Mutating a minibinder against Rv3188

The target is the probable mycobacterial cidal antitoxin Rv3188.

Target sequence: MAVTLDRAVEASEIVDALKPFGVTQVDVAAVIQVSDRAVRGWRTGDIRPERYDRLAQLRDLVLLLSDSLTPRGVGQWLHAKNRLLDGQRPVDLLAKDRYEDVRSAAESFIDGAYV

Starting minibinder sequence: SKERLLLSALMFYIIKMLRRFRVPANESDIGRMVRELFKEHDGKVSFEDIFKLVNKVMEYLGMSEEQKKQFMEQFKEEFLRFLKEVEKELEKEQ

Folding the sequences together gives this model.
Amino acid sequence: MAVTLDRAVEASEIVDALKPFGVTQVDVAAVIQVSDRAVRGWRTGDIRPERYDRLAQLRDLVLLLSDSLTPRGVGQWLHAKNRLLDGQRPVDLLAKDRYEDVRSAAESFIDGAYV
Amino acid sequence: SKERLLLSALMFYIIKMLRRFRVPANESDIGRMVRELFKEHDGKVSFEDIFKLVNKVMEYLGMSEEQKKQFMEQFKEEFLRFLKEVEKELEKEQ
């Protein structure tokens, strides 16, 4: 079932806001597990609720990291192999439905940044 | 487009500030307010227009004068810094 008129923020608006943080449309497609065409199609507002929830999770992760990192830094963190994630990239784990693990690593990173 | 990026960034940073200040808000209402601003100005929205909108959002949400002052100061700082960063990235693509 697609998300409709009562959405707080349109899916395409989330995608546009993520681009300056180094999260490309291709990254979004991979993280959400959809085609590039599907991501572009969200401009008409036609998105399944579970995909919207995953997109909102990605946005929330970027928001969290942006308190400690520059936009470029957020993108770098998301694409770099991470010791807290057993040498895996956050974007790769997000594409495997591992949001909570990535979120926890981000929180640990932020806590360490204030030390 | 620049209009779409500006609209999206405005929504993003309003939401970021609302979460930082722990102000509960209906994001759908915020979205409508931002989209209405851009429609009213045919996408040619000034910083003054943006700051007036942010003030309207804070009043709509019933924020105290102290909260509104701090919210606006932090919003301006982060939003303008972000737009400078985006402008630098666009210049590199030339």

Every structure and every effect on binding described here comes from computation, and none has been measured in an experiment.

Round 1 makes two mutations in the binder, S8A in helix 1 and F82L in helix 4. S8 hydrogen bonds to the backbone of target E13 and rests against target A17, while F82 lies on the target's P20, F21 and P71. The pair is predicted to improve binding and is carried forward. A8 now nestles against target E13, D16 and A17, and L82 keeps only the contact with target F21. Elsewhere, binder R4, L5 and E89 gain packing against target R43, D16 and K19 respectively, and binder K92 is no longer near the like charge of target R72. Smaller side chains may let the helices settle more closely, though either mutation could be responsible.

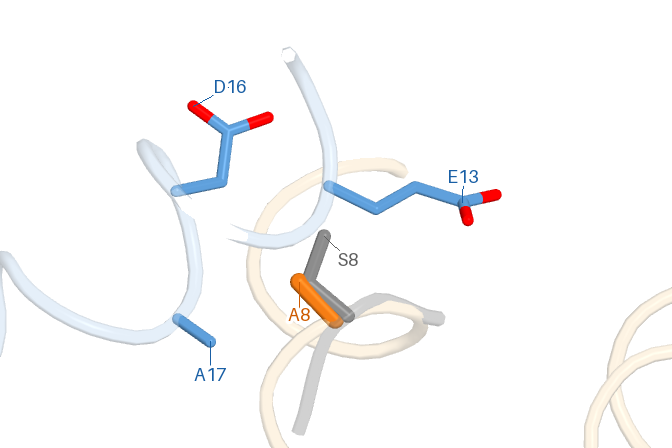
S8A beside target E13, D16 and A17, with the old side chain in gray, the new one in orange and the target's residues in blue. Here and below, any dashes link polar atoms that lie close in one sampled model; the text goes by what most predictions agree on, which may be fewer bonds.

Round 2 changes helix 1 with R4Y, A8L, F12W and K16Y. R4 forms a salt bridge with target D16, and A8 sits against target E13, D16 and A17. F12 covers the target's A17, F21, R59, V62 and L63, while K16 runs along its L63, S66 and D67. The variant ranks far worse than the best design so far and is dropped. It cannot be placed reliably on the target, so its contacts are unknown. Crowding is a plausible cause, since positions 8 and 12 both grow where the fit already looks close.

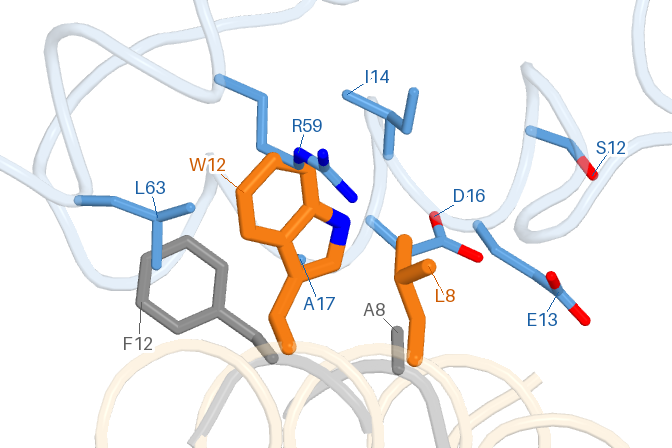
F12W and A8L overlaid on the earlier design's pose, near target E13, D16, A17, R59 and L63.

Round 3 tries D29N in helix 2 and V86I in helix 4. D29 has no lasting contact with the target, and V86 only grazes target P20. Together they are predicted to impair binding severely, and neither is kept. No dependable binding pose emerges, and the old contacts do not explain so large an effect from such conservative changes.

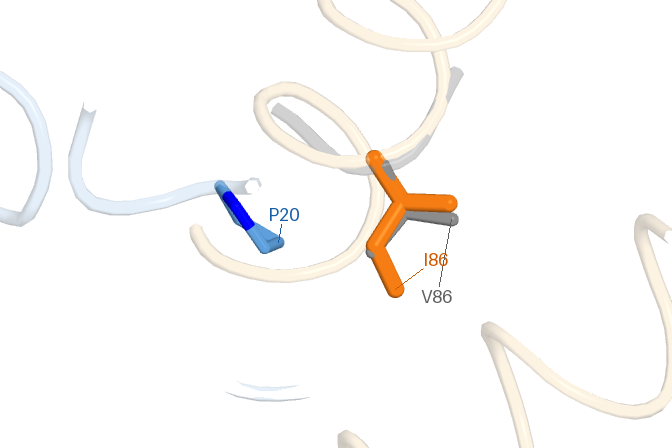
V86I overlaid on the earlier design's pose, next to target P20.

Round 4 combines Y13L in helix 1, E27N in helix 2, and L80E and V86I in helix 4. E27 makes a salt bridge with target R59, V86 brushes target P20, and neither Y13 nor L80 consistently reaches the target. This design ranks far worse and is set aside, with its position on the target unresolved. Losing the salt bridge could matter, as could a charge in place of a leucine that may support the fold. V86I has now appeared in two large losses, but never alone.

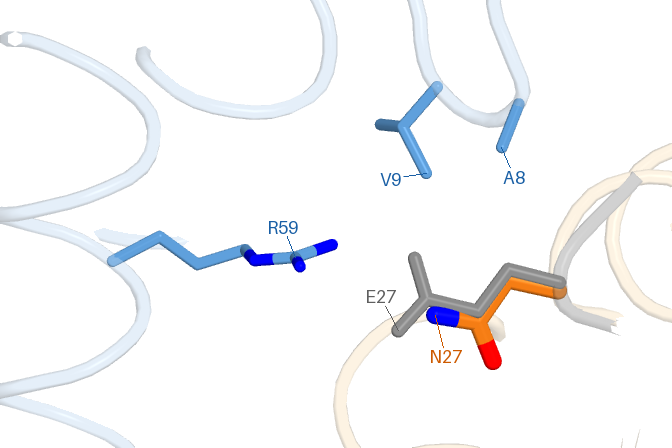
E27N overlaid on the earlier design's pose, with target A8, V9 and R59.

Round 5 makes L5N and Y13W, both in helix 1. L5 leans on target D16, while Y13 has no regular partner on the target. Predicted binding is greatly impaired, so both are discarded. The modelled complex is too uncertain to inspect. Asparagine offers less nonpolar surface than leucine and is a poorer helix former, while tryptophan may be hard to fit at position 13.

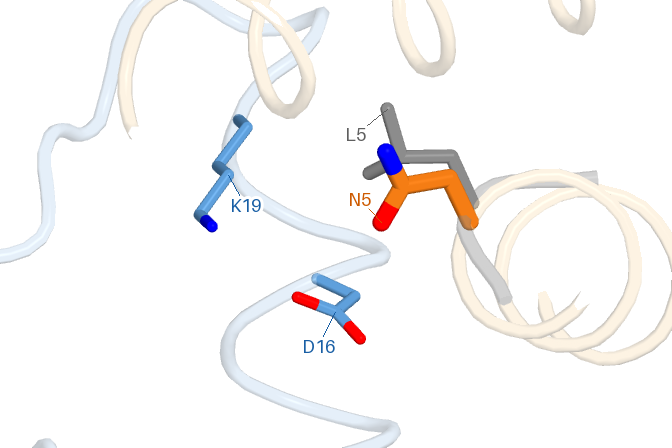
L5N overlaid on the earlier design's pose, beside target D16 and K19.

Round 6 replaces two binder arginines through R4Q in helix 1 and R35N in helix 2. R4 pairs with target D16 and lies against target R43. R35 forms a salt bridge with target E13 and hydrogen bonds to the backbone of target A8. The result ranks far worse and is not kept. There is no trustworthy pose, but shorter, neutral side chains cannot form those salt bridges, which suggests that this acidic stretch of the target favors positive partners.

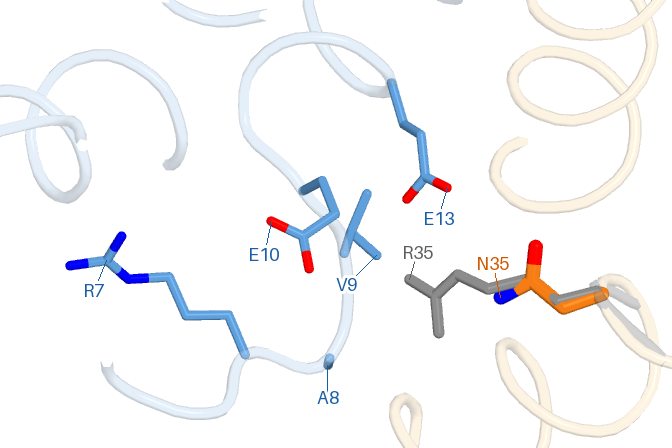
R35N overlaid on the earlier design's pose, near target A8, E10 and E13.

Round 7 pairs R35M with E89M in helix 4. R35 holds target E13 and the backbone of target A8, and E89 rests on target K19. The mutations are predicted to impair binding heavily and are left behind. Again the binder has no clear placement. Methionine is long but lacks arginine's charge and hydrogen bond donors. Both rounds that remove R35 point toward its importance, although each includes another change.

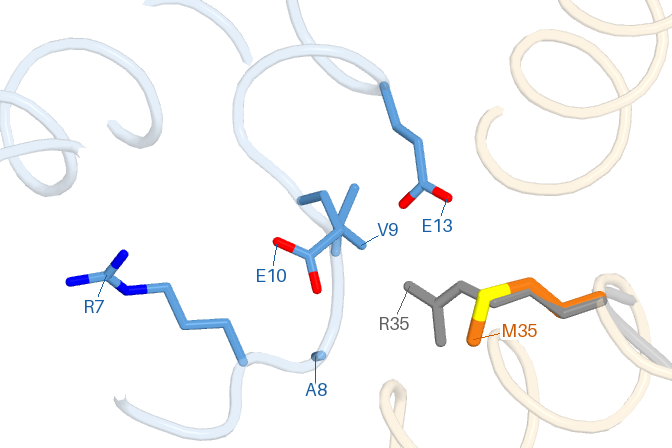
R35M overlaid on the earlier design's pose, near target A8, E10 and E13.

Round 8 introduces F47L and L53F in helix 3, with E85A and K88E in helix 4. Of the old residues, only E85 steadily touches the target, at P20 and P71. The variant ranks better and becomes the best design so far. A85 keeps the proline contacts, E88 just reaches target R72, and the helix 3 positions stay out of the interface. Alanine may suit the nonpolar prolines better than a carboxylate does, and E88 complements the arginine's charge. Changed packing inside the binder could also contribute.

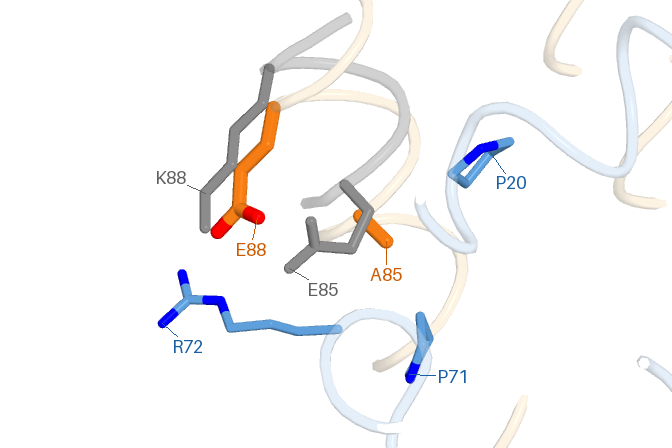
E85A and K88E with target P20, P71 and R72.

Round 9 tests M11L in helix 1 and E93K in helix 4. M11 contacts target V9 and E13, and E93 lightly touches target K19. The ranking is essentially unchanged, and the pair is not adopted. L11 touches only target V9, while K93 puts a positive charge near that of target K19. Both changes may be harmless, or a gain from one may cancel a loss from the other.

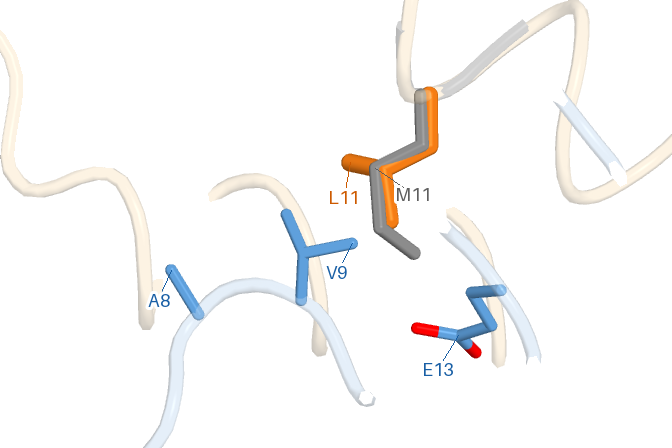
M11L beside target A8, V9 and E13.

Round 10 alters neighbors in helix 1 with K16Y and M17F. K16 lies along target L63, hydrogen bonds to the side chain and backbone of target S66, and forms a salt bridge with target D67. M17 makes no stable target contact. The design ranks far worse and is dropped. Y16 retains only the contact with target L63, and F17 stays off the interface. Binder Y13 now meets target F21, while binder L7 loses target E13. The loss of lysine's polar interactions is the likeliest explanation, though a bulkier residue at 17 might also disturb the fold.

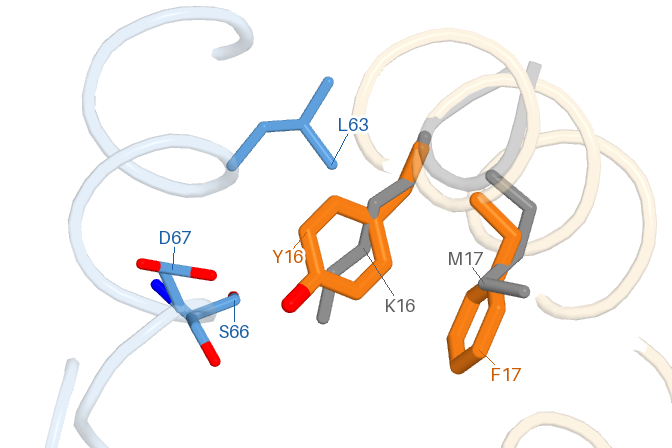
K16Y and M17F with target L63, S66 and D67.

Round 11 makes V86Y and E89Q in helix 4, where V86 sits against target P20 and E89 against target K19. These are predicted to impair binding, so the best design so far stands. Y86 still touches target P20 and adds a hydrogen bond to the backbone of target A17. Q89 stays on target K19, but binder A85 loses target P20. The large ring may displace its neighbor, and glutamine gives up a negative charge near a lysine. An extra hydrogen bond does not guarantee a better interface.

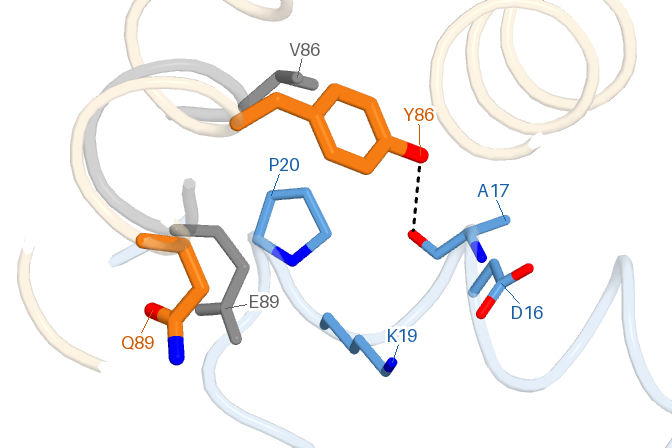
V86Y and E89Q near target A17, K19 and P20.

Round 12 brings L5M and A9S to helix 1. L5 currently touches target D16 and K19, and A9 has no consistent target contact. This version ranks better, and both mutations are kept. M5 lies across target K19 and P20, while S9 skims target A17 and P20. Binder R4 stops packing against target R43, and binder A85 against target P20. Flexible methionine may follow this surface better than branched leucine, but its effect cannot be separated from the serine's.

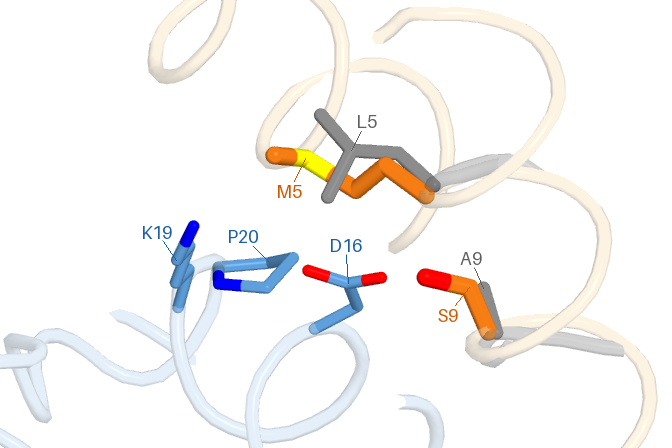
L5M and A9S with target D16, K19 and P20.

Round 13 combines F12W in helix 1 with S28R in helix 2. F12 occupies the largely nonpolar patch formed by target A17, F21, R59, V62 and L63, and S28 has slight contact with target R7 and A8. The prediction is for sharply impaired binding, and the pair is rejected. No reliable pose is found, as in the earlier round with F12W. Tryptophan may be too large for the patch, and R28 could also be repelled by target R7.

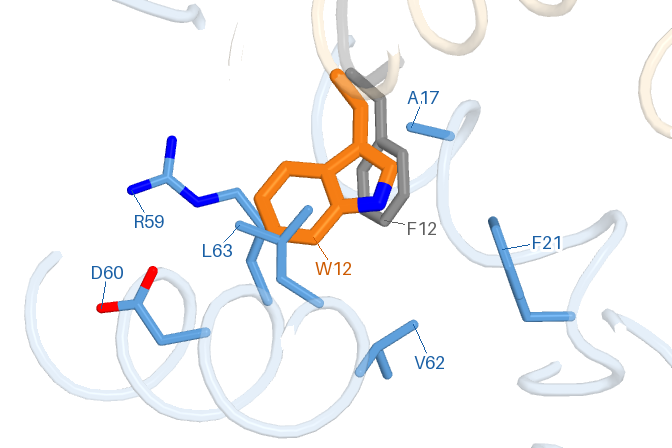
F12W overlaid on the earlier design's pose, among target A17, F21, R59, V62 and L63.

Round 14 tries M11K in helix 1 with E89Q in helix 4. M11 rests on target V9 and E13, and E89 on target K19. The variant ranks far worse and goes no further. Its binding geometry is uncertain. Lysine might seem a good partner for target E13, but a charge against the nonpolar target V9 is probably costly. E89Q, also present in round 11, may share the blame.

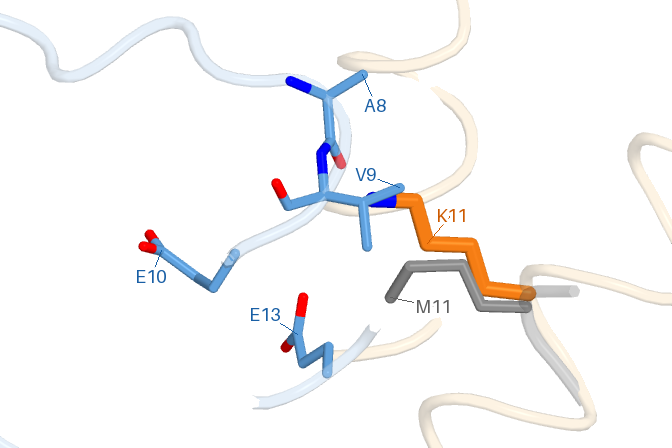
M11K overlaid on the earlier design's pose, near target V9, E10 and E13.

Round 15 makes a single mutation, Y13L, at a helix 1 position with no persistent target contact. It is predicted to improve binding and joins the best design so far. L13 does not engage the target either, so contacts do not explain the gain. Leucine may help the binder hold helix 1 in place. The same mutation was part of the large loss in round 4, which shows how a group of changes can hide a useful one.

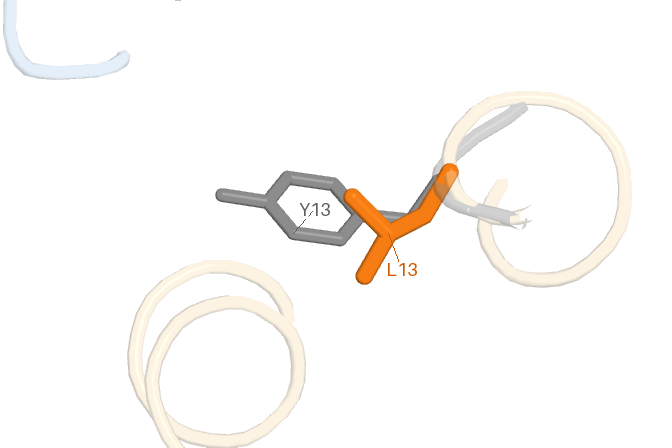
Y13L in the binder, with no target residue close enough to be drawn.

Round 16 tests R4M alone. In the current model, this helix 1 arginine's only notable relationship with the target is its closeness to the like-charged R43. The mutant ranks far worse, so R4 stays. Removing an apparent repulsion leaves the binder without a convincing pose, which that contact cannot explain. Earlier models paired R4 with target D16, so its attraction to that acidic region may matter more than this one structure suggests.

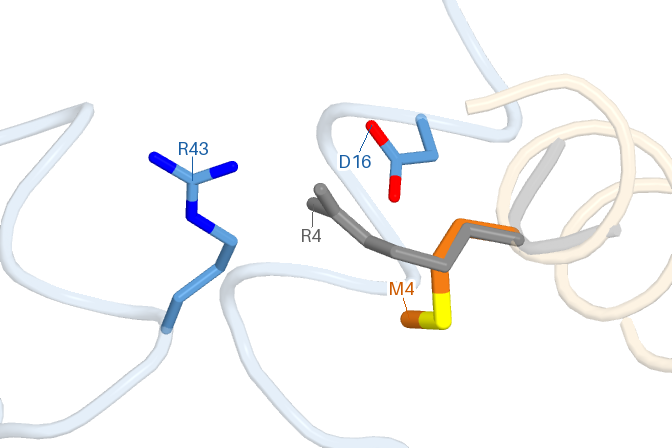
R4M overlaid on the earlier design's pose, with target D16 and R43.

Round 17 pairs M11L in helix 1 with R81E in helix 4. M11 touches target V9 and E13, while R81 has no settled contact across the interface. The combination ranks better and is carried forward. L11 again touches only target V9, E81 now lies against target T70 and P71, and binder A85 regains target P20. Since the pair containing M11L made no difference in round 9, R81E may be the main contributor, perhaps by letting helix 4 approach the loop that carries target R72. Neither mutation is tested alone, however.

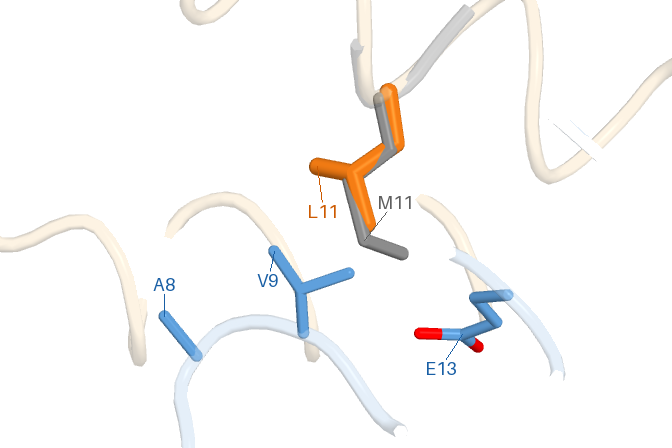
M11L next to target A8, V9 and E13.

Round 18 makes L11Y and K16D in helix 1. L11 sits on target V9, and K16 contacts target L63, hydrogen bonds to target S66 and pairs with target D67. The mutations are predicted to impair binding greatly and are discarded. Y11 touches target A8 and V9. D16 still reaches target L63, but loses the polar interactions and puts a negative charge beside target D67. Binder L7, A8 and F12 also lose target E13, D16 and F21 respectively, suggesting that repulsion, added bulk or both shift helix 1.

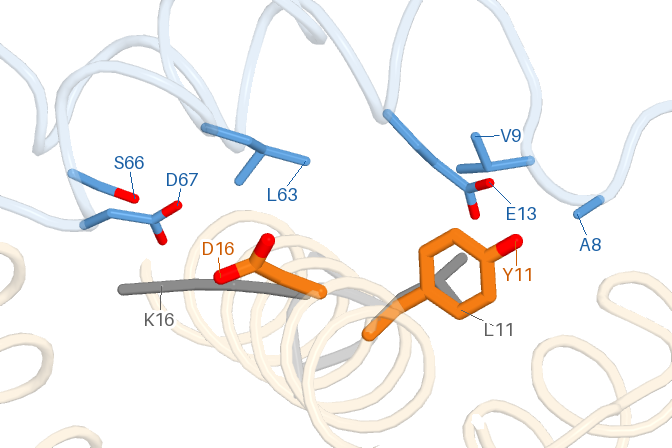
K16D and L11Y with target A8, V9, L63, S66 and D67.

The best design overall is the one from round 17, carrying L5M, S8A, A9S, M11L, Y13L, F47L, L53F, R81E, F82L, E85A and K88E. It ranks far better than the starting design, and its interface is predicted with confidence.

Final sequence: SKERMLLASLLFLIIKMLRRFRVPANESDIGRMVRELFKEHDGKVSLEDIFKFVNKVMEYLGMSEEQKKQFMEQFKEEFLELLKAVEEELEKEQ

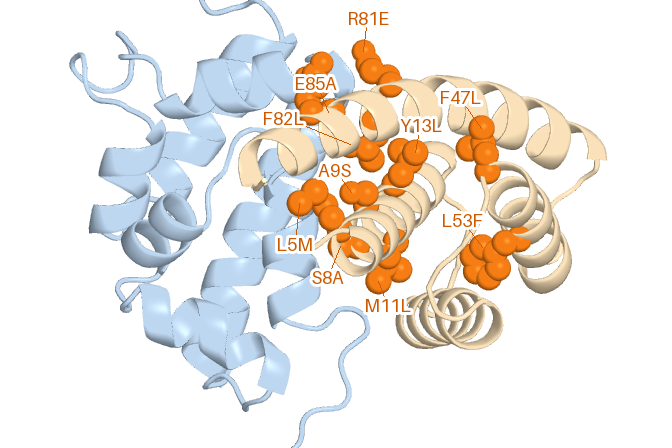
The whole final complex, with the target in pale blue, the binder in pale orange and the side chains that differ from the start as orange spheres.

Against this target, the predictions favor a binder whose helix 1 presents a closely fitted nonpolar face. That means a small alanine at 8 against target E13, D16 and A17, and phenylalanine at 12 on the patch around target F21, V62 and L63. Methionine or leucine suits position 5, near target K19, and position 11, on target V9. Away from the interface, leucine is preferred to tyrosine at 13.

Around that face, the models favor long, positive side chains opposite the target's acids. Binder R4 pairs with target D16, R35 with target E13, R19 with target D60, and K16 and R20 with target D67. The evidence is most direct for R4, comes from combined mutations for K16 and R35, and rests only on modelled contacts for R19 and R20. On helix 4, the modestly sized L82, A85 and V86 cover target P20, F21 and P71, flanked by binder E81 near target T70 and binder E89 on target K19.

The predictions argue against removing the positive charge at binder position 4, and probably at 16 and 35. More tentatively, because these changes always came with others, they disfavor larger side chains at 8, 12 and 86, asparagine at 5, lysine or tyrosine at 11, and loss of the glutamate at 89.